The starting design is a 70-residue, three-helix minibinder that rests mainly its first and third helices against a 4Fe4S-binding SPASM domain-containing protein from Planctomycetia. All structures and changes in binding described here are computed, not measured.

Target: MAVGEHRDCFGTMYPDNLHLKVGRTNRGKVFSVQMQRTAAMMPAERKITVDTEQWDQCTACPEFNSCYKLCVAKVALESVVATA

Starting design: NSPSERKVEKILDEIFELAKEVAQGKLSLKETIRKLKRFRRRLDKIPDSEIRRIVKRKVSENIERIEEML

Here is the predicted structure of the unmutated complex.
Amino acid sequence: MAVGEHRDCFGTMYPDNLHLKVGRTNRGKVFSVQMQRTAAMMPAERKITVDTEQWDQCTACPEFNSCYKLCVAKVALESVVATA
Amino acid sequence: NSPSERKVEKILDEIFELAKEVAQGKLSLKETIRKLKRFRRRLDKIPDSEIRRIVKRKVSENIERIEEML
């Protein structure tokens, strides 16, 4: 691989938290978020699941540290929008 | 990692600090947008890379979403 080229999955461990769909499984490479609304007027309930096989693959990847830092930063940016 | 990628990763560290400041209620929406736009300008000065493109796209999305709130 050329220097600076990353795998197609780089930075995709989490789903896009700005566009979570209720009633569906929102899939990242490793983490998935299910959102369910159990009653009208209540906030949607969030359940997070982990694909442990994919996690093991990611932790063995030579680019894991850079990839995970990017993933965490993307989630942090999305939280800025949520709390603004 | 290349020197340009390390520069992008430093900006990622600063983005994390921005998120903490926002969570602590230390910044107005206008201050937050100004900081995000500064990150975008700094990214434009860094040589192109996949990580730079990803971060710039996400920063731009954040700016757009916050501008809709104003």

In binder helix 1, L12, I15, F16, A19 and V22 follow a largely nonpolar helical surface running from target K69 to V80, while binder D13 forms a salt bridge with target K69. Helix 3 runs alongside, reaching from target H6 to A84. Each design makes replacements in the baseline, the best binder so far.

Problem: Classify the predicted effect on binding of V to T at position 59 with I to P at position 66: increased, decreased or unchanged?

Solution: Decreased. The original helix 3 residues only graze the target, V59 at target L77 and I66 at target V80 and V81. The variant cannot be placed reliably. Proline may disrupt the helix, but neither replacement is tested alone.

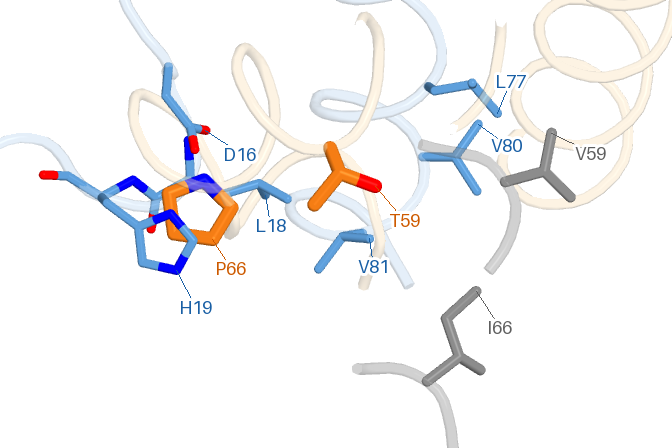
V to T at position 59 and I to P at position 66, overlaid on the earlier pose, with old side chains gray, new ones orange and target residues, including L77, V80 and V81, blue. Dashes in these pictures mark polar contacts in a single prediction; the text goes by what most predictions agree on, which may be fewer bonds.

Problem: What does V to D at position 22 do to the modelled strength of the complex?

Solution: Weakens it. In helix 1, valine rests against target V80. Aspartate yields no trustworthy pose, plausibly because a charge suits this nonpolar patch poorly.

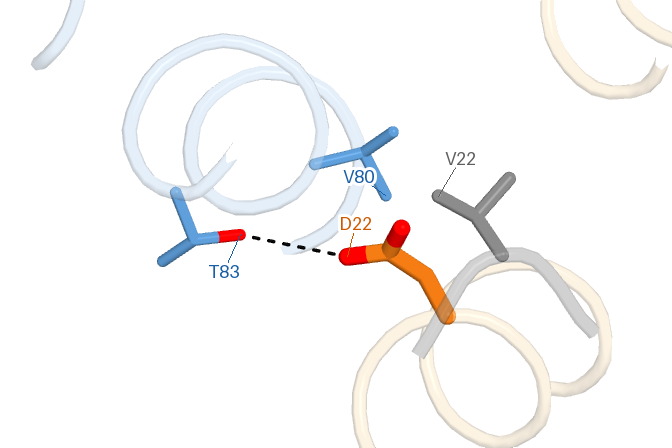
V to D at position 22, beside target V80 and T83.

Problem: Is complex formation predicted to be favoured or disfavoured by E to Q at position 50?

Solution: Favoured, and Q50 joins the baseline. At the start of helix 3, glutamine keeps glutamate's hydrogen bond to the target H6 backbone, adding a backbone hydrogen bond with target E5 and contact with target F10. A neutral amide may sit more comfortably near that acidic E5.

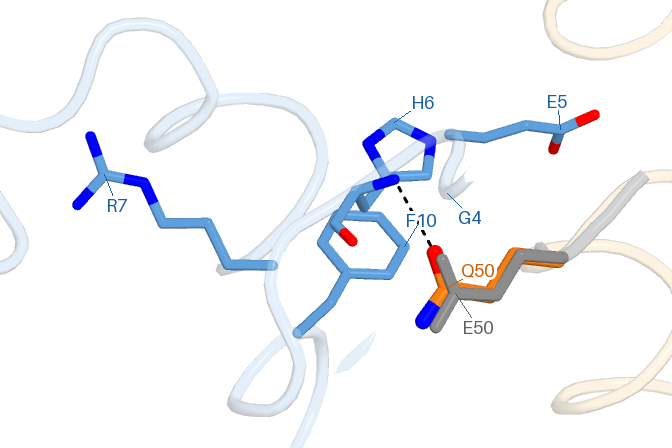
E to Q at position 50, with target E5, H6 and F10.

Problem: Consider K to R at position 58. Does it raise, lower or preserve predicted binding?

Solution: Lowers it. Midway along helix 3, lysine makes salt bridges to target D16 and E78. Arginine reaches target L18 but loses both bridges and brings its charge close to target K74, so positive charge alone seems insufficient.

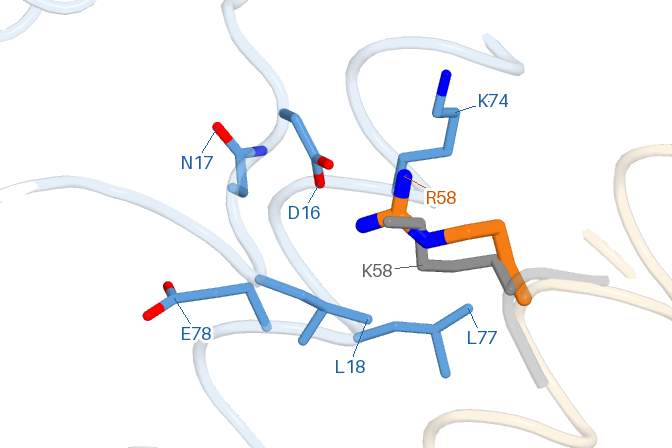
K to R at position 58, among target D16, L18, K74 and E78.

Problem: What is N to S at position 62 expected to do to binding?

Solution: Likely enhance it, and S62 is carried forward. Asparagine in helix 3 lies against target L77 and V81, which serine hardly reaches. Binder I66 and M69 gain contact with target V81 and A84 respectively, so the smaller residue may let the helix settle closer.

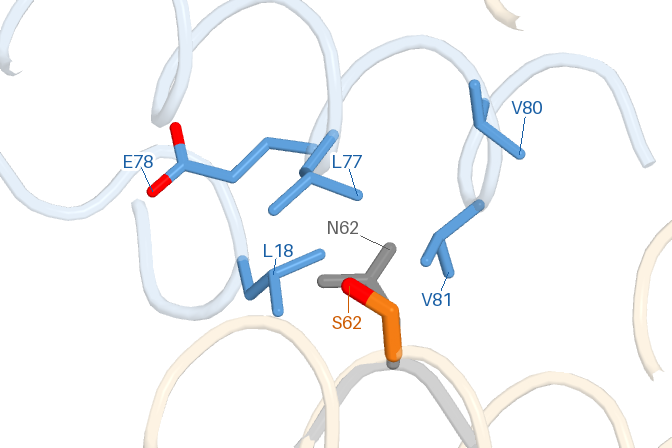
N to S at position 62, near target L77 and V81.

Problem: Up, down or flat: computed binding after I to L at position 54 and R to Q at position 65?

Solution: Far down. Both lie in helix 3. Leucine keeps target L70 but trades target K74 for F10. Glutamine stays against target V81 but lacks arginine's hydrogen bond to the target L18 backbone. Either change could be responsible.

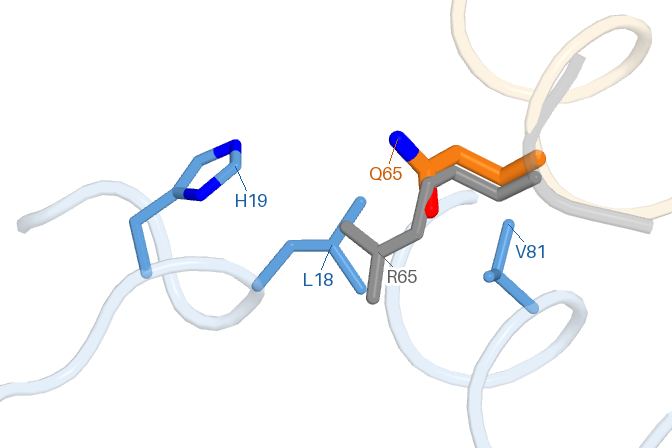
R to Q at position 65, with target L18, H19 and V81.

Problem: Is predicted binding increased, decreased or unchanged by E to T at position 5?

Solution: Decreased. Binder E5, early in helix 1, hydrogen-bonds to target H6. Threonine, perhaps too short, makes no lasting contact, and binder N1 also loses its bond to target S66.

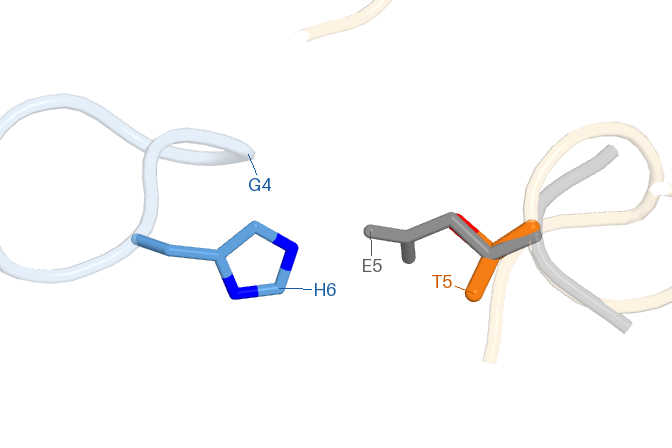
E to T at position 5, near target G4 and H6.

Problem: What do I to M at position 54 and K to W at position 58 do to the complex's predicted strength?

Solution: Weaken it greatly. Methionine leaves target L70 and K74 for F10. Tryptophan lies along target A73, K74 and L77 and hydrogen-bonds to E78, but both salt bridges vanish. This design cannot separate the two effects.

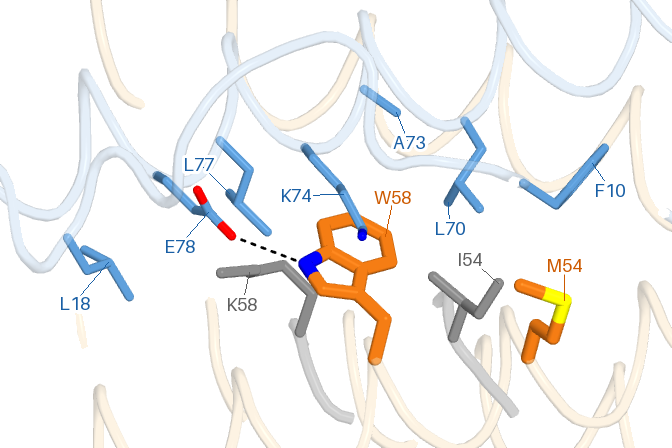
I to M at position 54 and K to W at position 58, with target F10, L70, K74 and E78.

Problem: Does K to D at position 58 favour or disfavour complex formation in the model?

Solution: Disfavours it. Of lysine's partners, aspartate retains only target K74. A short, negative side chain cannot bridge the acidic target D16 and E78, which probably explains the decline.

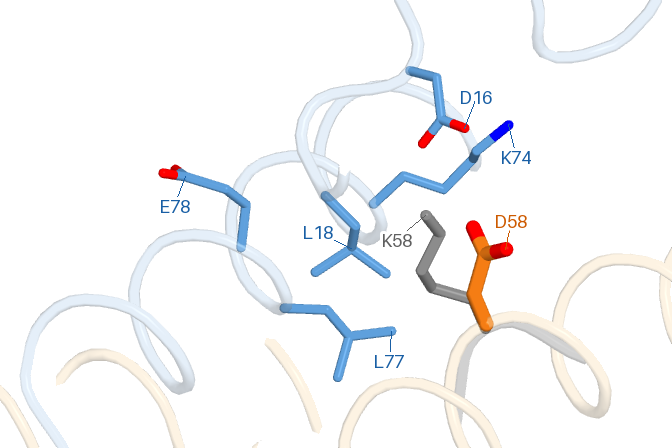
K to D at position 58, among target D16, K74 and E78.

Problem: Consider E to N at position 5. Does it raise, lower or preserve computed binding?

Solution: Lowers it sharply. Asparagine merely brushes target H6, where glutamate makes a hydrogen bond, and binder N1 again releases target S66. The contacts do not explain why it fares worse than threonine.

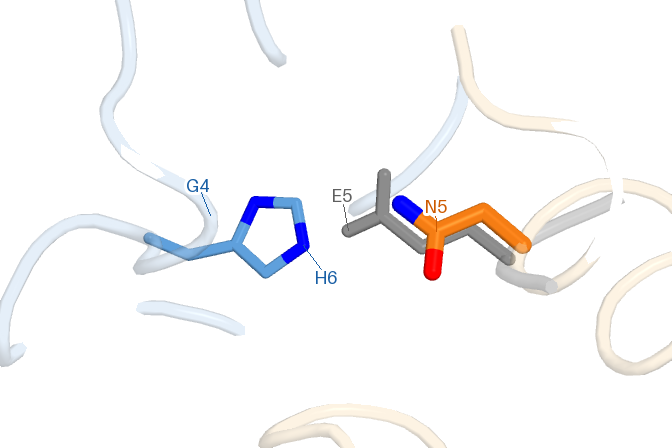
E to N at position 5, beside target G4 and H6.

Problem: What is I to R at position 54 expected to do to binding?

Solution: Likely diminish it greatly. Arginine keeps target L70 and hydrogen-bonds to the target F10 backbone, but gives up isoleucine's contact with target K74. The new bond may not repay the cost of partly burying a charge.

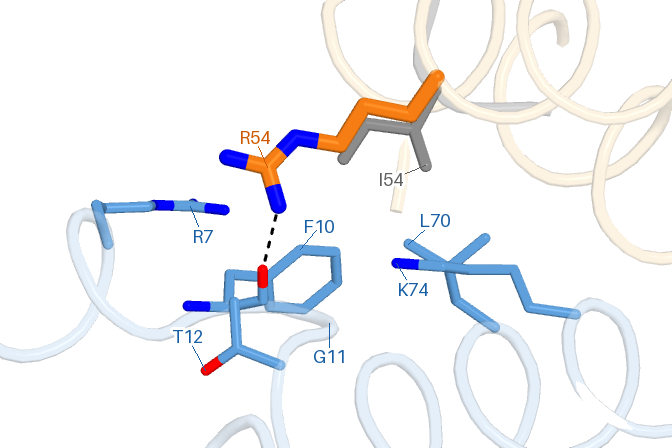
I to R at position 54, with target F10, L70 and K74.

Problem: Up, down or flat: predicted binding after K to W at position 58 alone?

Solution: Far down. Tryptophan again exchanges both salt bridges for a hydrogen bond to target E78 and contact with target A73. It can therefore cause a large drop even with binder I54 intact, and despite binder A19 and L36 newly touching target L77.

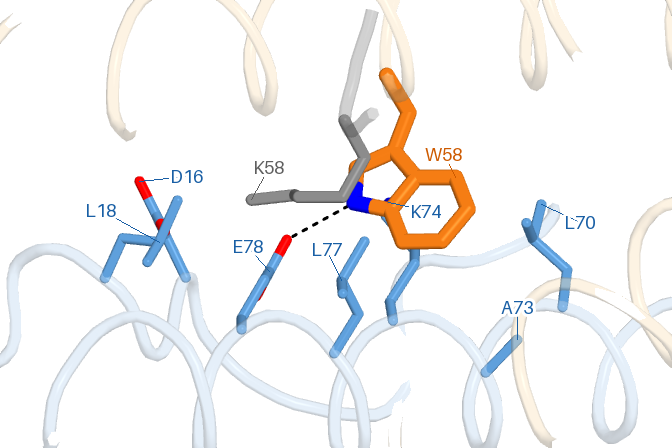
K to W at position 58, among target D16, A73, L77 and E78.

Problem: Classify modelled binding after E to R at position 5 and K to Q at position 58: increased, decreased or unchanged?

Solution: Greatly decreased. Arginine bonds to target S66 instead of H6, while binder N1 loses its own bond to S66. Glutamine touches only target K74 and forms no salt bridge. Both replacements may contribute.

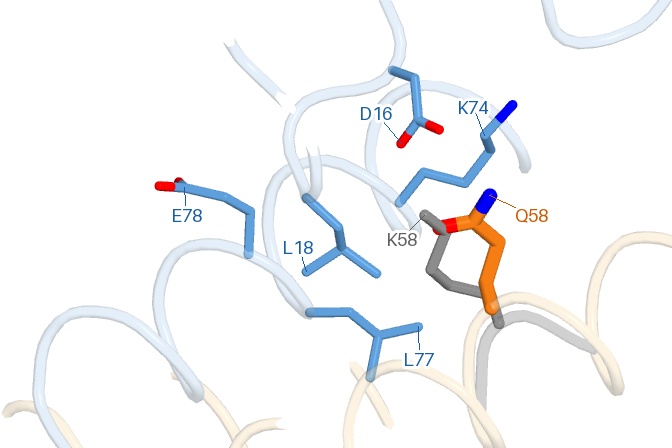
K to Q at position 58, near target D16, K74 and E78.

Problem: What do Q to P at position 50 and K to Q at position 58 do to the computed strength of the complex?

Solution: Weaken it greatly. In the baseline, binder Q50 hydrogen-bonds to the target backbone at G4, H6 and R7. Proline, which has no hydrogen bond donor, keeps no stable hold on that loop. Position 58 also loses its salt bridges, so the blame cannot be assigned to proline alone.

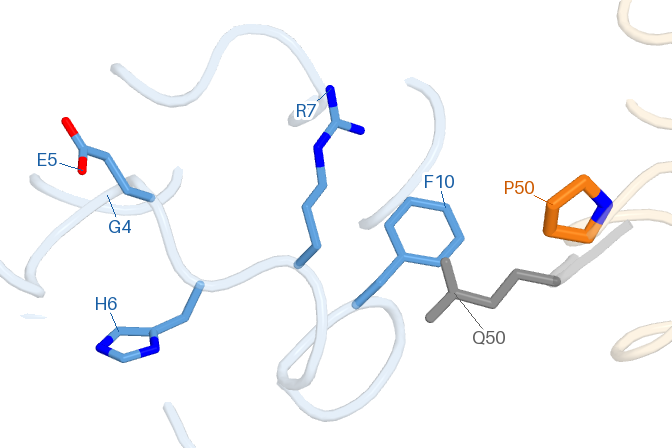
Q to P at position 50, with target G4, H6 and R7.

Problem: With S62 now in the baseline, is complex formation predicted to be favoured or disfavoured by K to R at position 58?

Solution: Disfavoured. This time arginine keeps the bridge to target D16, but it still loses target E78 and approaches the positive target K74. Lysine's compact tip apparently fits these charges better.

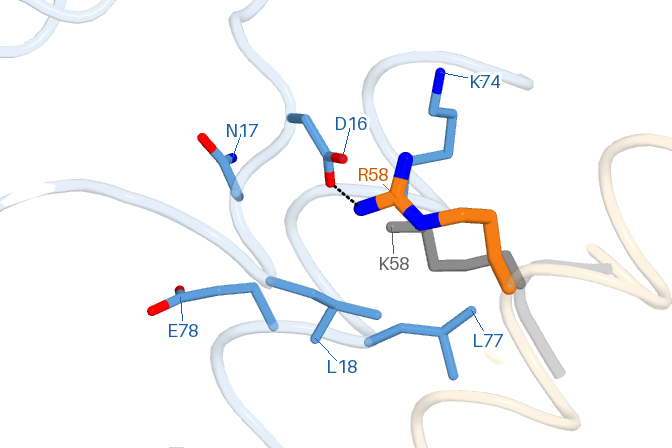
K to R at position 58, beside target D16, K74 and E78.

Problem: Consider I to M at position 51 with V to I at position 55. Do they raise, lower or preserve predicted binding?

Solution: Raise it, and both helix 3 replacements are kept. Methionine retains the contacts with target F10 and L70. At position 55, valine scarcely reaches target L70, whereas isoleucine nestles against both L70 and A73. Fuller nonpolar packing is a plausible cause, though neither replacement is isolated.

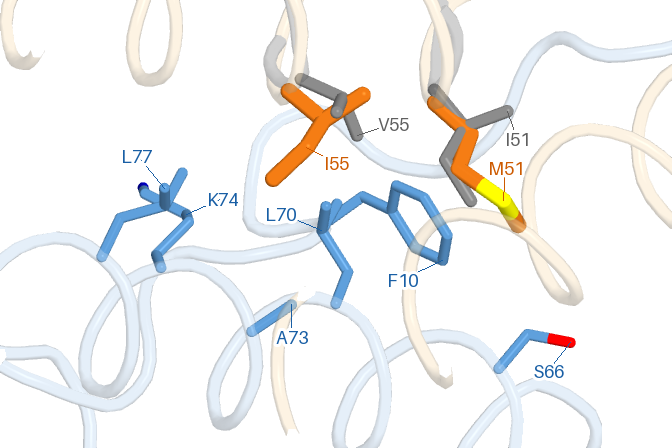
I to M at position 51 and V to I at position 55, with target F10, L70 and A73.

The best design overall carries Q50, M51, I55 and S62. It has a confidently modelled interface and is predicted to bind far better than the start.

Final design: NSPSERKVEKILDEIFELAKEVAQGKLSLKETIRKLKRFRRRLDKIPDSQMRRIIKRKVSESIERIEEML

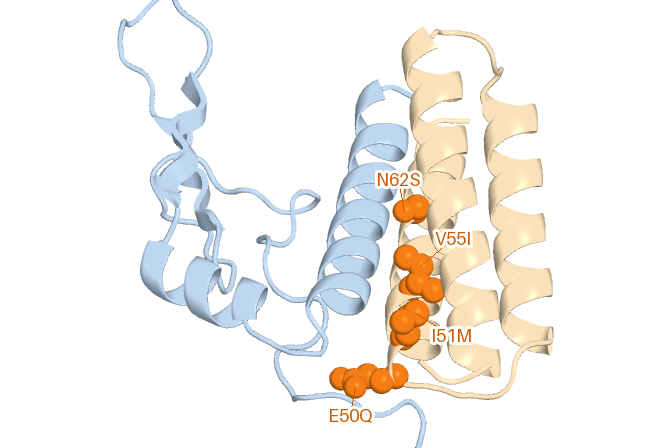
The final complex, with the target pale blue, the binder pale orange and side chains that differ from the start as orange spheres.

Against this target, the predictions favour nonpolar side chains along the helical surface from target L70 to V81. On the binder, that means valine at 22, isoleucine at 54, and methionine at 51 paired with isoleucine at 55, with a small serine at 62 apparently leaving room for closer packing. Around that core they favour specific polar partners: glutamate at 5 for target H6, glutamine at 50 for the target backbone from G4 to R7, and lysine at 58 for target D16 and E78.

The predictions argue against aspartate at 22, arginine at 54, shorter neutral residues at 5, and every substitute tried for lysine at 58, even arginine. Proline in helix 3 also looks risky, although it appears only alongside other replacements.